# Designing a minibinder against an ascorbate-specific phosphotransferase subunit

A methionine on a glycine-rich loop marked the binding site, beside a short hydrophobic stretch of helix and a loop carrying a pair of valines. The target was the ascorbate-specific phosphotransferase enzyme IIB component from Bacillota, and the binder was a 94-residue miniprotein. Every structure and outcome here was computed by a prediction model, and no binding was measured.

Target sequence: MNIMTVCGMGMGSSLILKMNVDDILKKNGIKADVEACDLGSVNGKATDLVITTYELKSQIEDKGFNVVYVHNVVDKKSIEEIVLEAINNLNK

Starting binder: GKRVLYYEIIYADDNEYVMFRSAAENGKTYLEKFVNEKLVERKEVKSIYEAERYGKREMKRQFGEKFSKFPPDNPYYVFDGIFFYNSIREVEVQ

Co-folded model of the target and the binder:
Amino acid sequence: MNIMTVCGMGMGSSLILKMNVDDILKKNGIKADVEACDLGSVNGKATDLVITTYELKSQIEDKGFNVVYVHNVVDKKSIEEIVLEAINNLNK
Amino acid sequence: GKRVLYYEIIYADDNEYVMFRSAAENGKTYLEKFVNEKLVERKEVKSIYEAERYGKREMKRQFGEKFSKFPPDNPYYVFDGIFFYNSIREVEVQ
Repeated sequence: MNIMTVCGMGMGSSLILKMNVDDILKKNGIKADVEACDLGSVNGKATDLVITTYELKSQIEDKGFNVVYVHNVVDKKSIEEIVLEAINNLNK
Repeated sequence: GKRVLYYEIIYADDNEYVMFRSAAENGKTYLEKFVNEKLVERKEVKSIYEAERYGKREMKRQFGEKFSKFPPDNPYYVFDGIFFYNSIREVEVQ
């Protein structure tokens, strides 16, 4: 399973989200490869899931990815709920 | 798309997420401050390097000794639930 975190033109916010997702995956015993990307780098990449923020919705929603949105890249509890639901949906 | 210089500096912990970001736009450079993902300030600066000087100064002023531990040669630093990031990158604008 491949996951991309995308938070705009910046790698810093994408890395924050990646690290929080990696921690969630480790806590729950889930194996996935998480890559932090900036928005300019997502074209042509194959991935099972994009985790992003609502700021990017208009720029990402039409690119053909499975996308989920978080409100705050540092809200670990909220991110966990969203990410686990998304992964469960992919396994169906 | 064209390629521009982009600056980002971040402090983040469980309670607070402060970011300054800057990119050149149509020959002008703007610095934007976000607190908990809400834009709180936007101003024109003379260059990405001026944005970096300002961002570092304000992070040091606000977060003091915590920010002073940030290694200058790494783009990011993680310690005890605290995340710092500081980098200038060339990026593609869509």

A script chose the mutations, all in the binder, and made each candidate from the current lead, meaning the best design so far.

1. Y17I/E37N changed binder Tyr17, which lay against the target's Ile16, Val73 and Val74, and binder Glu37, a loop residue that touched target Asn72 and hydrogen-bonded to the Val73 backbone. Applied to the starting binder, the pair was predicted to be detrimental to binding. The candidate could not be placed reliably on the target, so the cause stayed unclear.

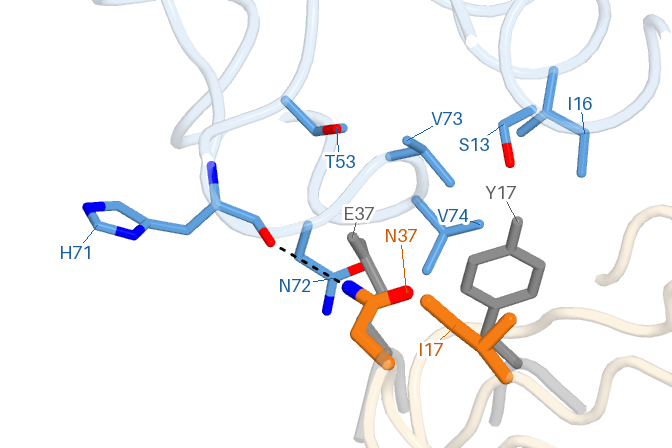
Y17I/E37N, with old side chains in gray, new ones in orange, and target residues including Ile16, Asn72, Val73 and Val74 in blue. Dashes in these pictures mark polar contacts in a single prediction; the text goes by what most predictions agree on, which may be fewer bonds.

2. A12I/E92H altered binder Ala12 on strand 1 and Glu92 on strand 6, which grazed target Ile16 and Gly40 respectively. This candidate's predicted binding was far weaker than that of the current lead, and no dependable complex emerged. Isoleucine may have needed more room than alanine left, though it was not tested alone.

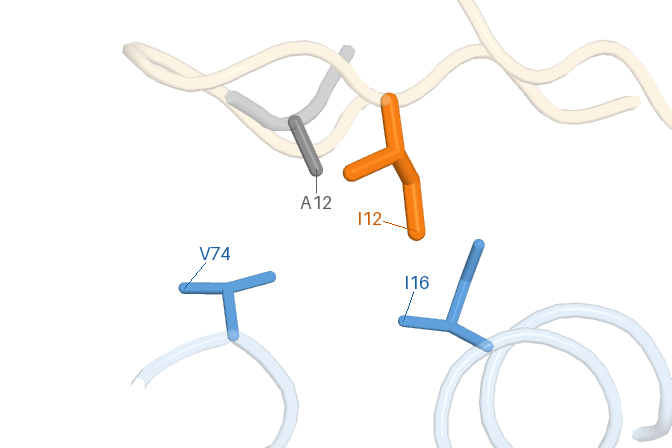
A12I beside target Ile16 and Val74.

3. E37A/V78K trimmed the binder's glutamate beside target Asn72 and Val73, and put a charge in place of binder Val78, which rested on target Met19. The modelled outcome for engagement of the target was essentially no change, and the starting design remained the lead. Binder Ala37 only brushed target Asn72, Lys78 found no lasting partner, and binder Tyr76 left target Leu15. New packing of binder Tyr77 on target Met19 and binder Val93 on target Met9 may have compensated.

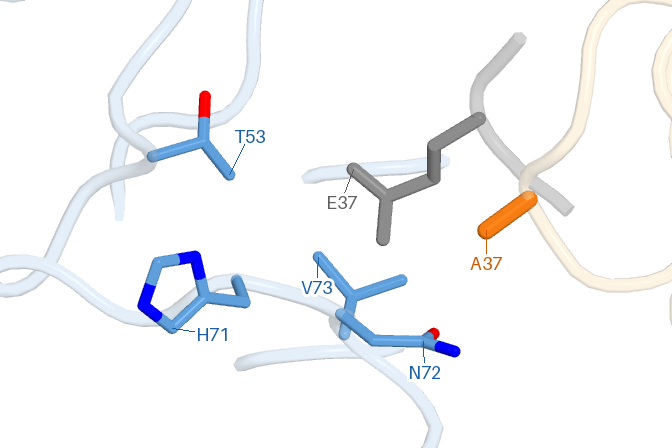
E37A among target Thr53, His71, Asn72 and Val73.

4. E37N/N74K/I88M/E92L replaced binder Glu37, by target Asn72 and Val73, and binder Glu92, skimming target Gly40, along with two residues that had no regular target contact. The predicted binding verdict was an improvement, and this became the current lead. Binder Asn37 kept the glutamate's packing and hydrogen bond, while Leu92 stayed peripheral. Binder Glu8 lost its hydrogen bond to target Ser13, and some packing on target Ile16 and Met11 disappeared, so the contacts did not explain the gain. Shedding negative charge may have suited a site containing the target's Asp38 and Glu55.

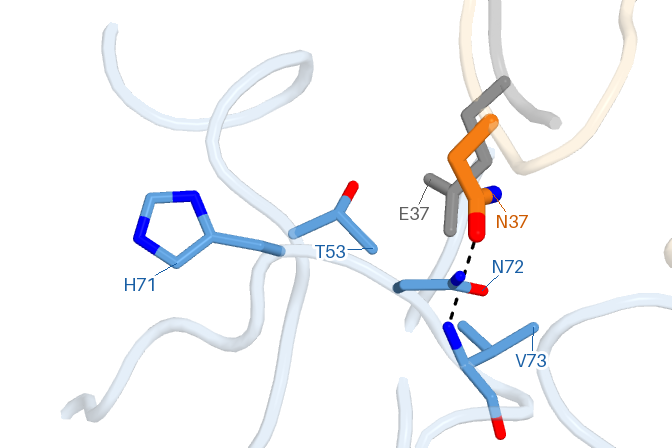
E37N among target Thr53, His71, Asn72 and Val73.

5. Y17I/K66W/I82K revisited binder Tyr17 on strand 2, which now hydrogen-bonded to target Ser13 as well as covering Ile16, Val73 and Val74. Binder Lys66 and Ile82 had no persistent target contact. In this binder, the trio was predicted to be highly beneficial for binding, and it was carried forward. Binder Ile17 touched just the target's Val73 and Val74, a plausible match of branched hydrophobic side chains. Yet Y17I/E37N had lost ground in candidate 1, so the accompanying mutations probably mattered.

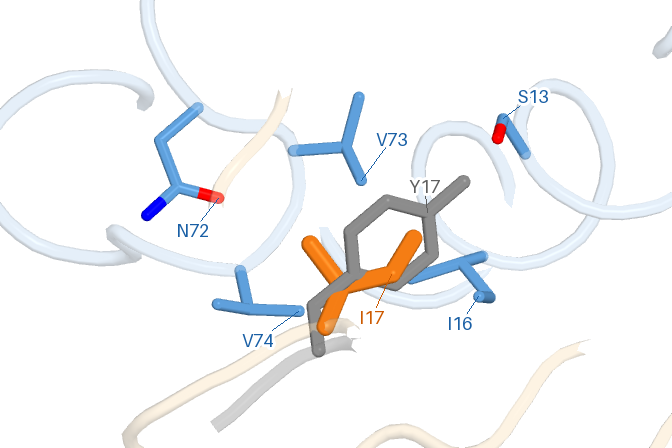
Y17I with target Ser13, Ile16, Asn72, Val73 and Val74.

6. I48V/F79Y made conservative swaps in the binder's helix 1 and strand 5, where neither residue consistently met the target. Computed binding was stronger than that of the current lead, which this candidate replaced. The new side chains also stayed off the target, but binder Glu8 regained packing on target Gly10 that had lapsed in candidate 5. Any benefit was probably indirect, perhaps through a small adjustment of the fold.

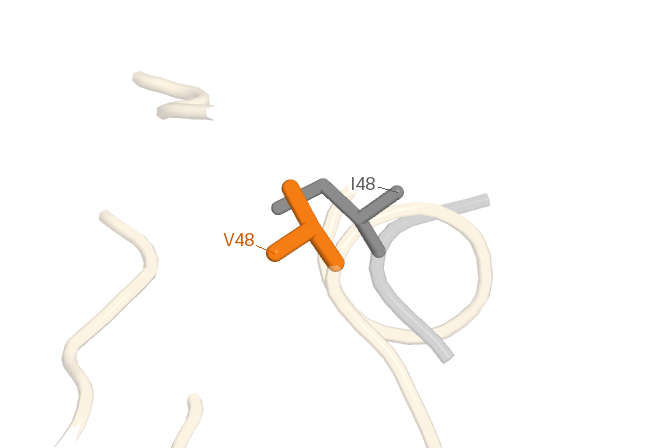
I48V, with no target residue near enough to draw.

7. A12M/E16H/V93G changed the binder's fringe: Ala12 lightly touched target Ile16 and Val74, Glu16 grazed target Val74, and Val93 grazed target Met9. The predicted outcome for engagement was a large loss, leaving the lead unchanged. With no trustworthy placement to inspect, crowding by methionine or loosening of strand 6 by glycine remained guesses.

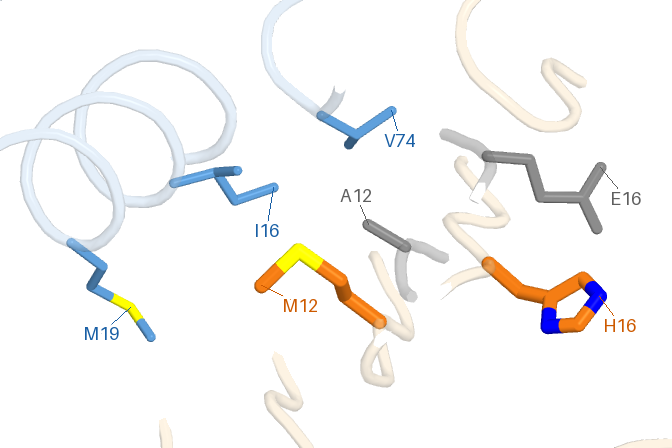
A12M/E16H near target Ile16, Met19 and Val74.

8. Y6W/E16M/F34N/L92H replaced binder Tyr6, which lay on target Met9 and Gly10, and binder Phe34, which leaned on target Glu55. Binder Glu16 and Leu92 only skimmed target Val74 and Gly40. The computed verdict was worsened binding, and the candidate was dropped. Binder Trp6 kept target Met9 but lost Gly10, Asn34 hardly reached target Glu55, and Met16 and His92 remained marginal. Binder Glu8 and Phe83 also lost packing on target Gly10 and Leu15, suggesting that the original aromatic rings seated the sheet better.

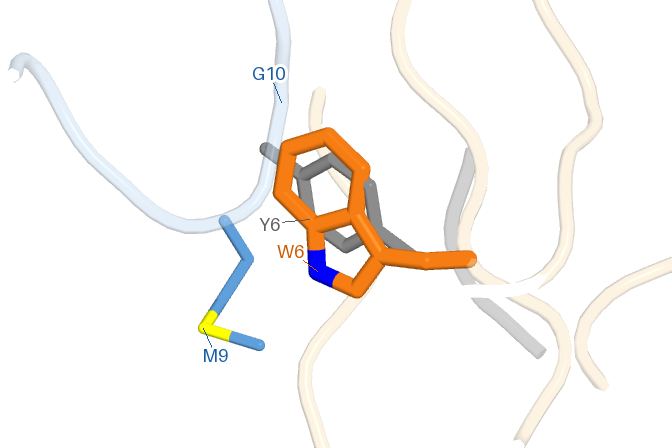
Y6W next to target Met9 and Gly10.

9. I10V/E16Q shortened binder Ile10, which sat on target Gly12, and neutralized binder Glu16 at the edge of target Val74. Applied to the current lead, these modest changes were predicted to be severely detrimental to binding and were not kept. Both new residues made only glancing contact. Binder Tyr6 came off target Met9 and Gly10, and binder Ile17 traded target Val74 for Ile16. Glycine has no side chain to meet a partner halfway, so valine may have been too short.

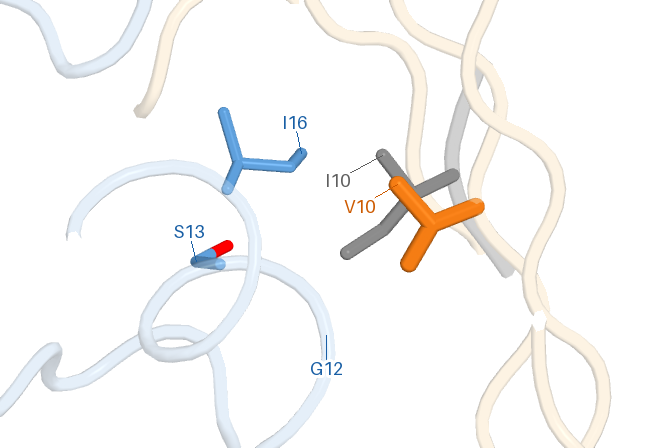
I10V facing target Gly12, Ser13 and Ile16.

10. V4E/E16G/Y76E/L92K removed binder Tyr76 on strand 5, which covered target Leu15 and Met19, plus residues that brushed target Met9, Val74 and Gly40. Binding was expected to be far weaker than that of the current lead, which stayed in place. No reliable arrangement was found. A charge facing hydrophobic side chains was a plausible cost, as was a flexible glycine within a strand.

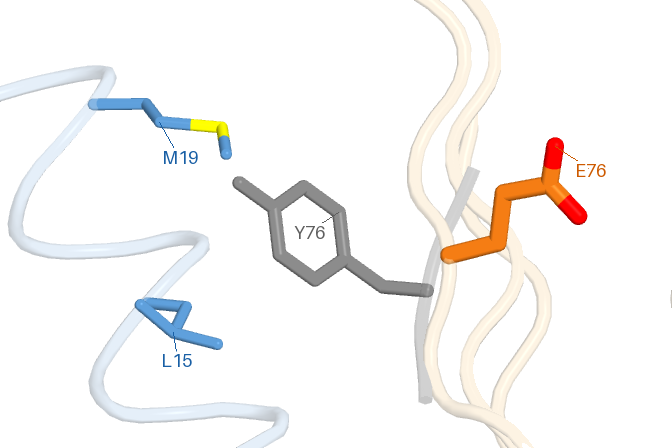
Y76E overlaid on the earlier design's pose, with target Leu15 and Met19.

11. D14H/N37S/F83L changed binder Asp14, faintly touching target Val74 and Lys76, binder Asn37, engaged with target Asn72 and Val73, and binder Phe83, spanning target Leu15, Ile16 and Met19. The modelled outcome was a heavy loss of engagement, and the set was discarded. Its position on the target was uncertain, but leucine may have covered the helix less fully than the broad phenyl ring.

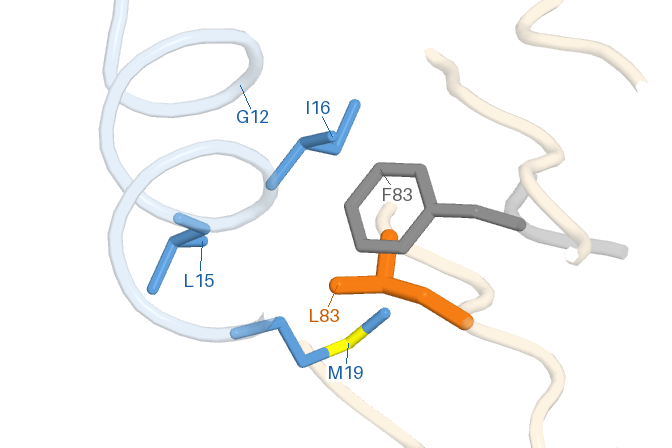
F83L opposite target Gly12, Leu15, Ile16 and Met19.

12. I17Y/E52S/V91I/L92E reverted binder Ile17, on target Val73 and Val74, and binder Leu92, near target Gly40. It also changed binder Val91, against target Met9, and binder Glu52, outside the interface. The verdict on predicted binding was much worse, so the lead held. Binder Tyr17 recovered its contacts with target Ser13 and Ile16, and Ile91 kept target Met9, but binder Asn36 lost its packing on target Asn72. The bulkier tyrosine may have disturbed the neighboring loop, although no single mutation could be blamed.

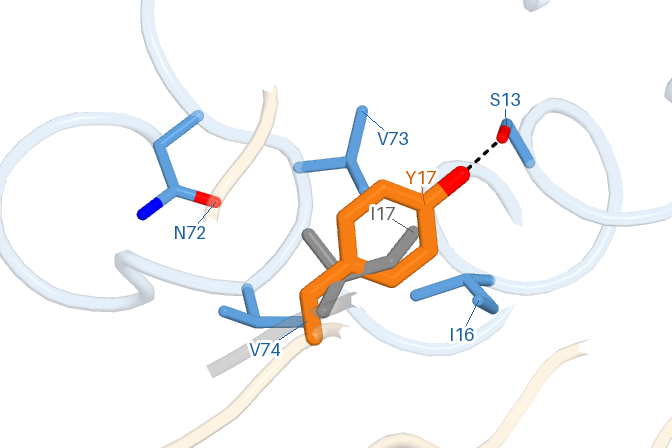
I17Y with target Ser13, Ile16, Asn72, Val73 and Val74.

13. Y6Q/A12G/I17N/R89F replaced binder Tyr6, on target Met9 and Gly10, binder Ala12, grazing target Ile16 and Val74, and binder Ile17, on the target's valine pair. It also removed binder Arg89, which hydrogen-bonded to the target's Met9 backbone and formed a salt bridge with its Asp38. Together these were predicted to be very detrimental to binding and were rejected. No credible complex resulted, perhaps because hydrophobic packing and polar anchoring were stripped at once.

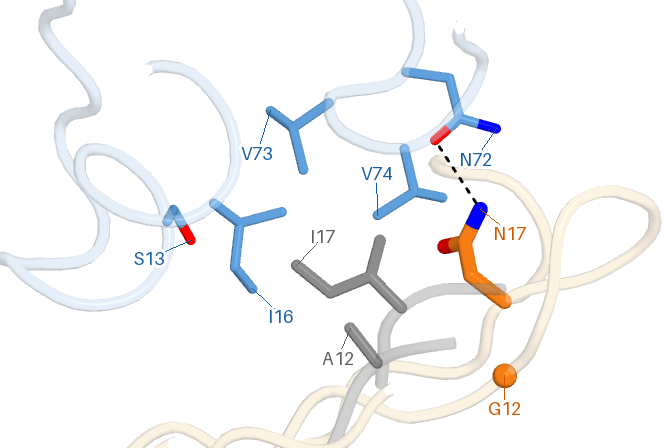
I17N/A12G near target Ser13, Ile16, Asn72, Val73 and Val74.

14. I10M/I17V/N37E/R89I changed the binder's respective partners for target Gly12, the valine pair, Asn72 and Val73, and Met9 and Asp38. This variant's computed binding fell far below that of the current lead, which was retained. Binder Met10 reached target Gly12 and Ile16, but Val17 held only target Val74, and Ile89 lost the arginine's polar links. Binder Glu37 sat near the like-charged target Glu55, and binder Asn36 left target Asn72. Repulsion and lost anchoring probably outweighed the added packing.

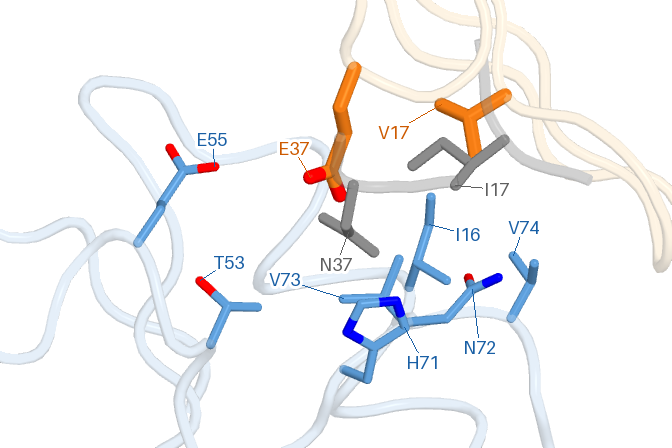
I17V/N37E with target residues including Glu55, Asn72, Val73 and Val74.

15. E8L/A12Y replaced binder Glu8, which touched target Gly10 and hydrogen-bonded to the Gly12 backbone, and enlarged binder Ala12 beside target Ile16 and Val74. The predicted outcome was a steep loss of engagement, and neither mutation was kept. The binder had no well-defined placement. Leucine's side chain cannot hydrogen-bond, and tyrosine may have been too large.

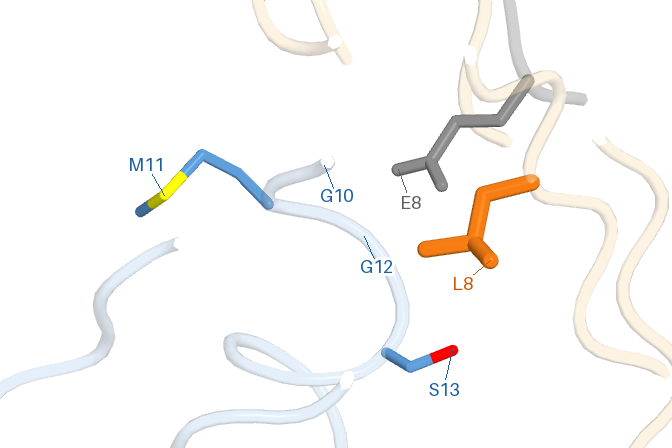
E8L overlaid on the earlier design's pose, with target Gly10, Met11, Gly12 and Ser13.

16. V4R/E8S changed binder Val4, just reaching target Met9, and shortened binder Glu8 at target Gly10 and Gly12. The modelled verdict was sharply worsened binding, and the lead stood. Binder Arg4 found no stable partner, while Ser8 hydrogen-bonded to the target's Met11 backbone. Binder Arg21 lost its salt bridge to target Glu55, and binder Asn36 and Asn37 stopped packing on target Asn72. The binder may have shifted to let the shorter side chain reach the loop.

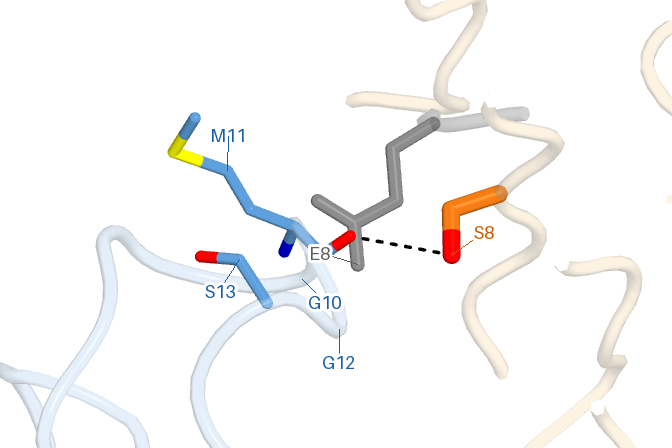
E8S beside target Gly10, Met11, Gly12 and Ser13.

Candidate 6 was the best design overall, with a confidently modelled interface and far better predicted binding than the start. It carried Y17I/E37N/I48V/K66W/N74K/F79Y/I82K/I88M/E92L.

Final binder: GKRVLYYEIIYADDNEIVMFRSAAENGKTYLEKFVNNKLVERKEVKSVYEAERYGKREMKRQFGEWFSKFPPDKPYYVYDGKFFYNSMREVLVQ

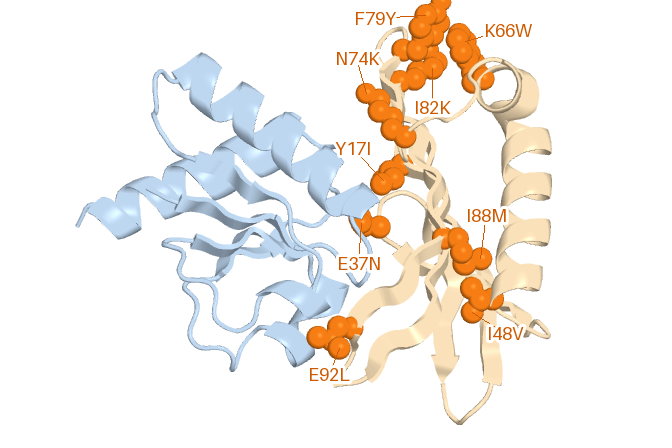
The final complex, with the target in pale blue, the binder in pale orange, and side chains that differ from the start as orange spheres.

The predictions favored a binder that met the target's Met9 to Gly12 stretch with both packing and backbone hydrogen bonds. Binder Tyr6, Ile10, Tyr85 and Val91 supplied aromatic and branched surfaces, while the long, charged Glu8 and Arg89 reached the backbone. Aromatic binder Tyr76 and Phe83 covered the target helix around Leu15 and Met19. Binder Ile17 suited the target's valine pair, and neutral Asn36 and Asn37 suited target Asn72. Binder Arg89 and Arg21 paired with target Asp38 and Glu55, with binder Phe34 also resting on the latter.

The predictions disfavored candidates that replaced binder Glu8, Ala12, Glu16 or Arg89, shortened Ile10, swapped out the interface aromatics at positions 6, 34, 76 or 83, or returned an acid to position 37 or 92. Because every candidate combined mutations, and several retained changes lay outside the interface, these preferences remained inferences about the design as a whole.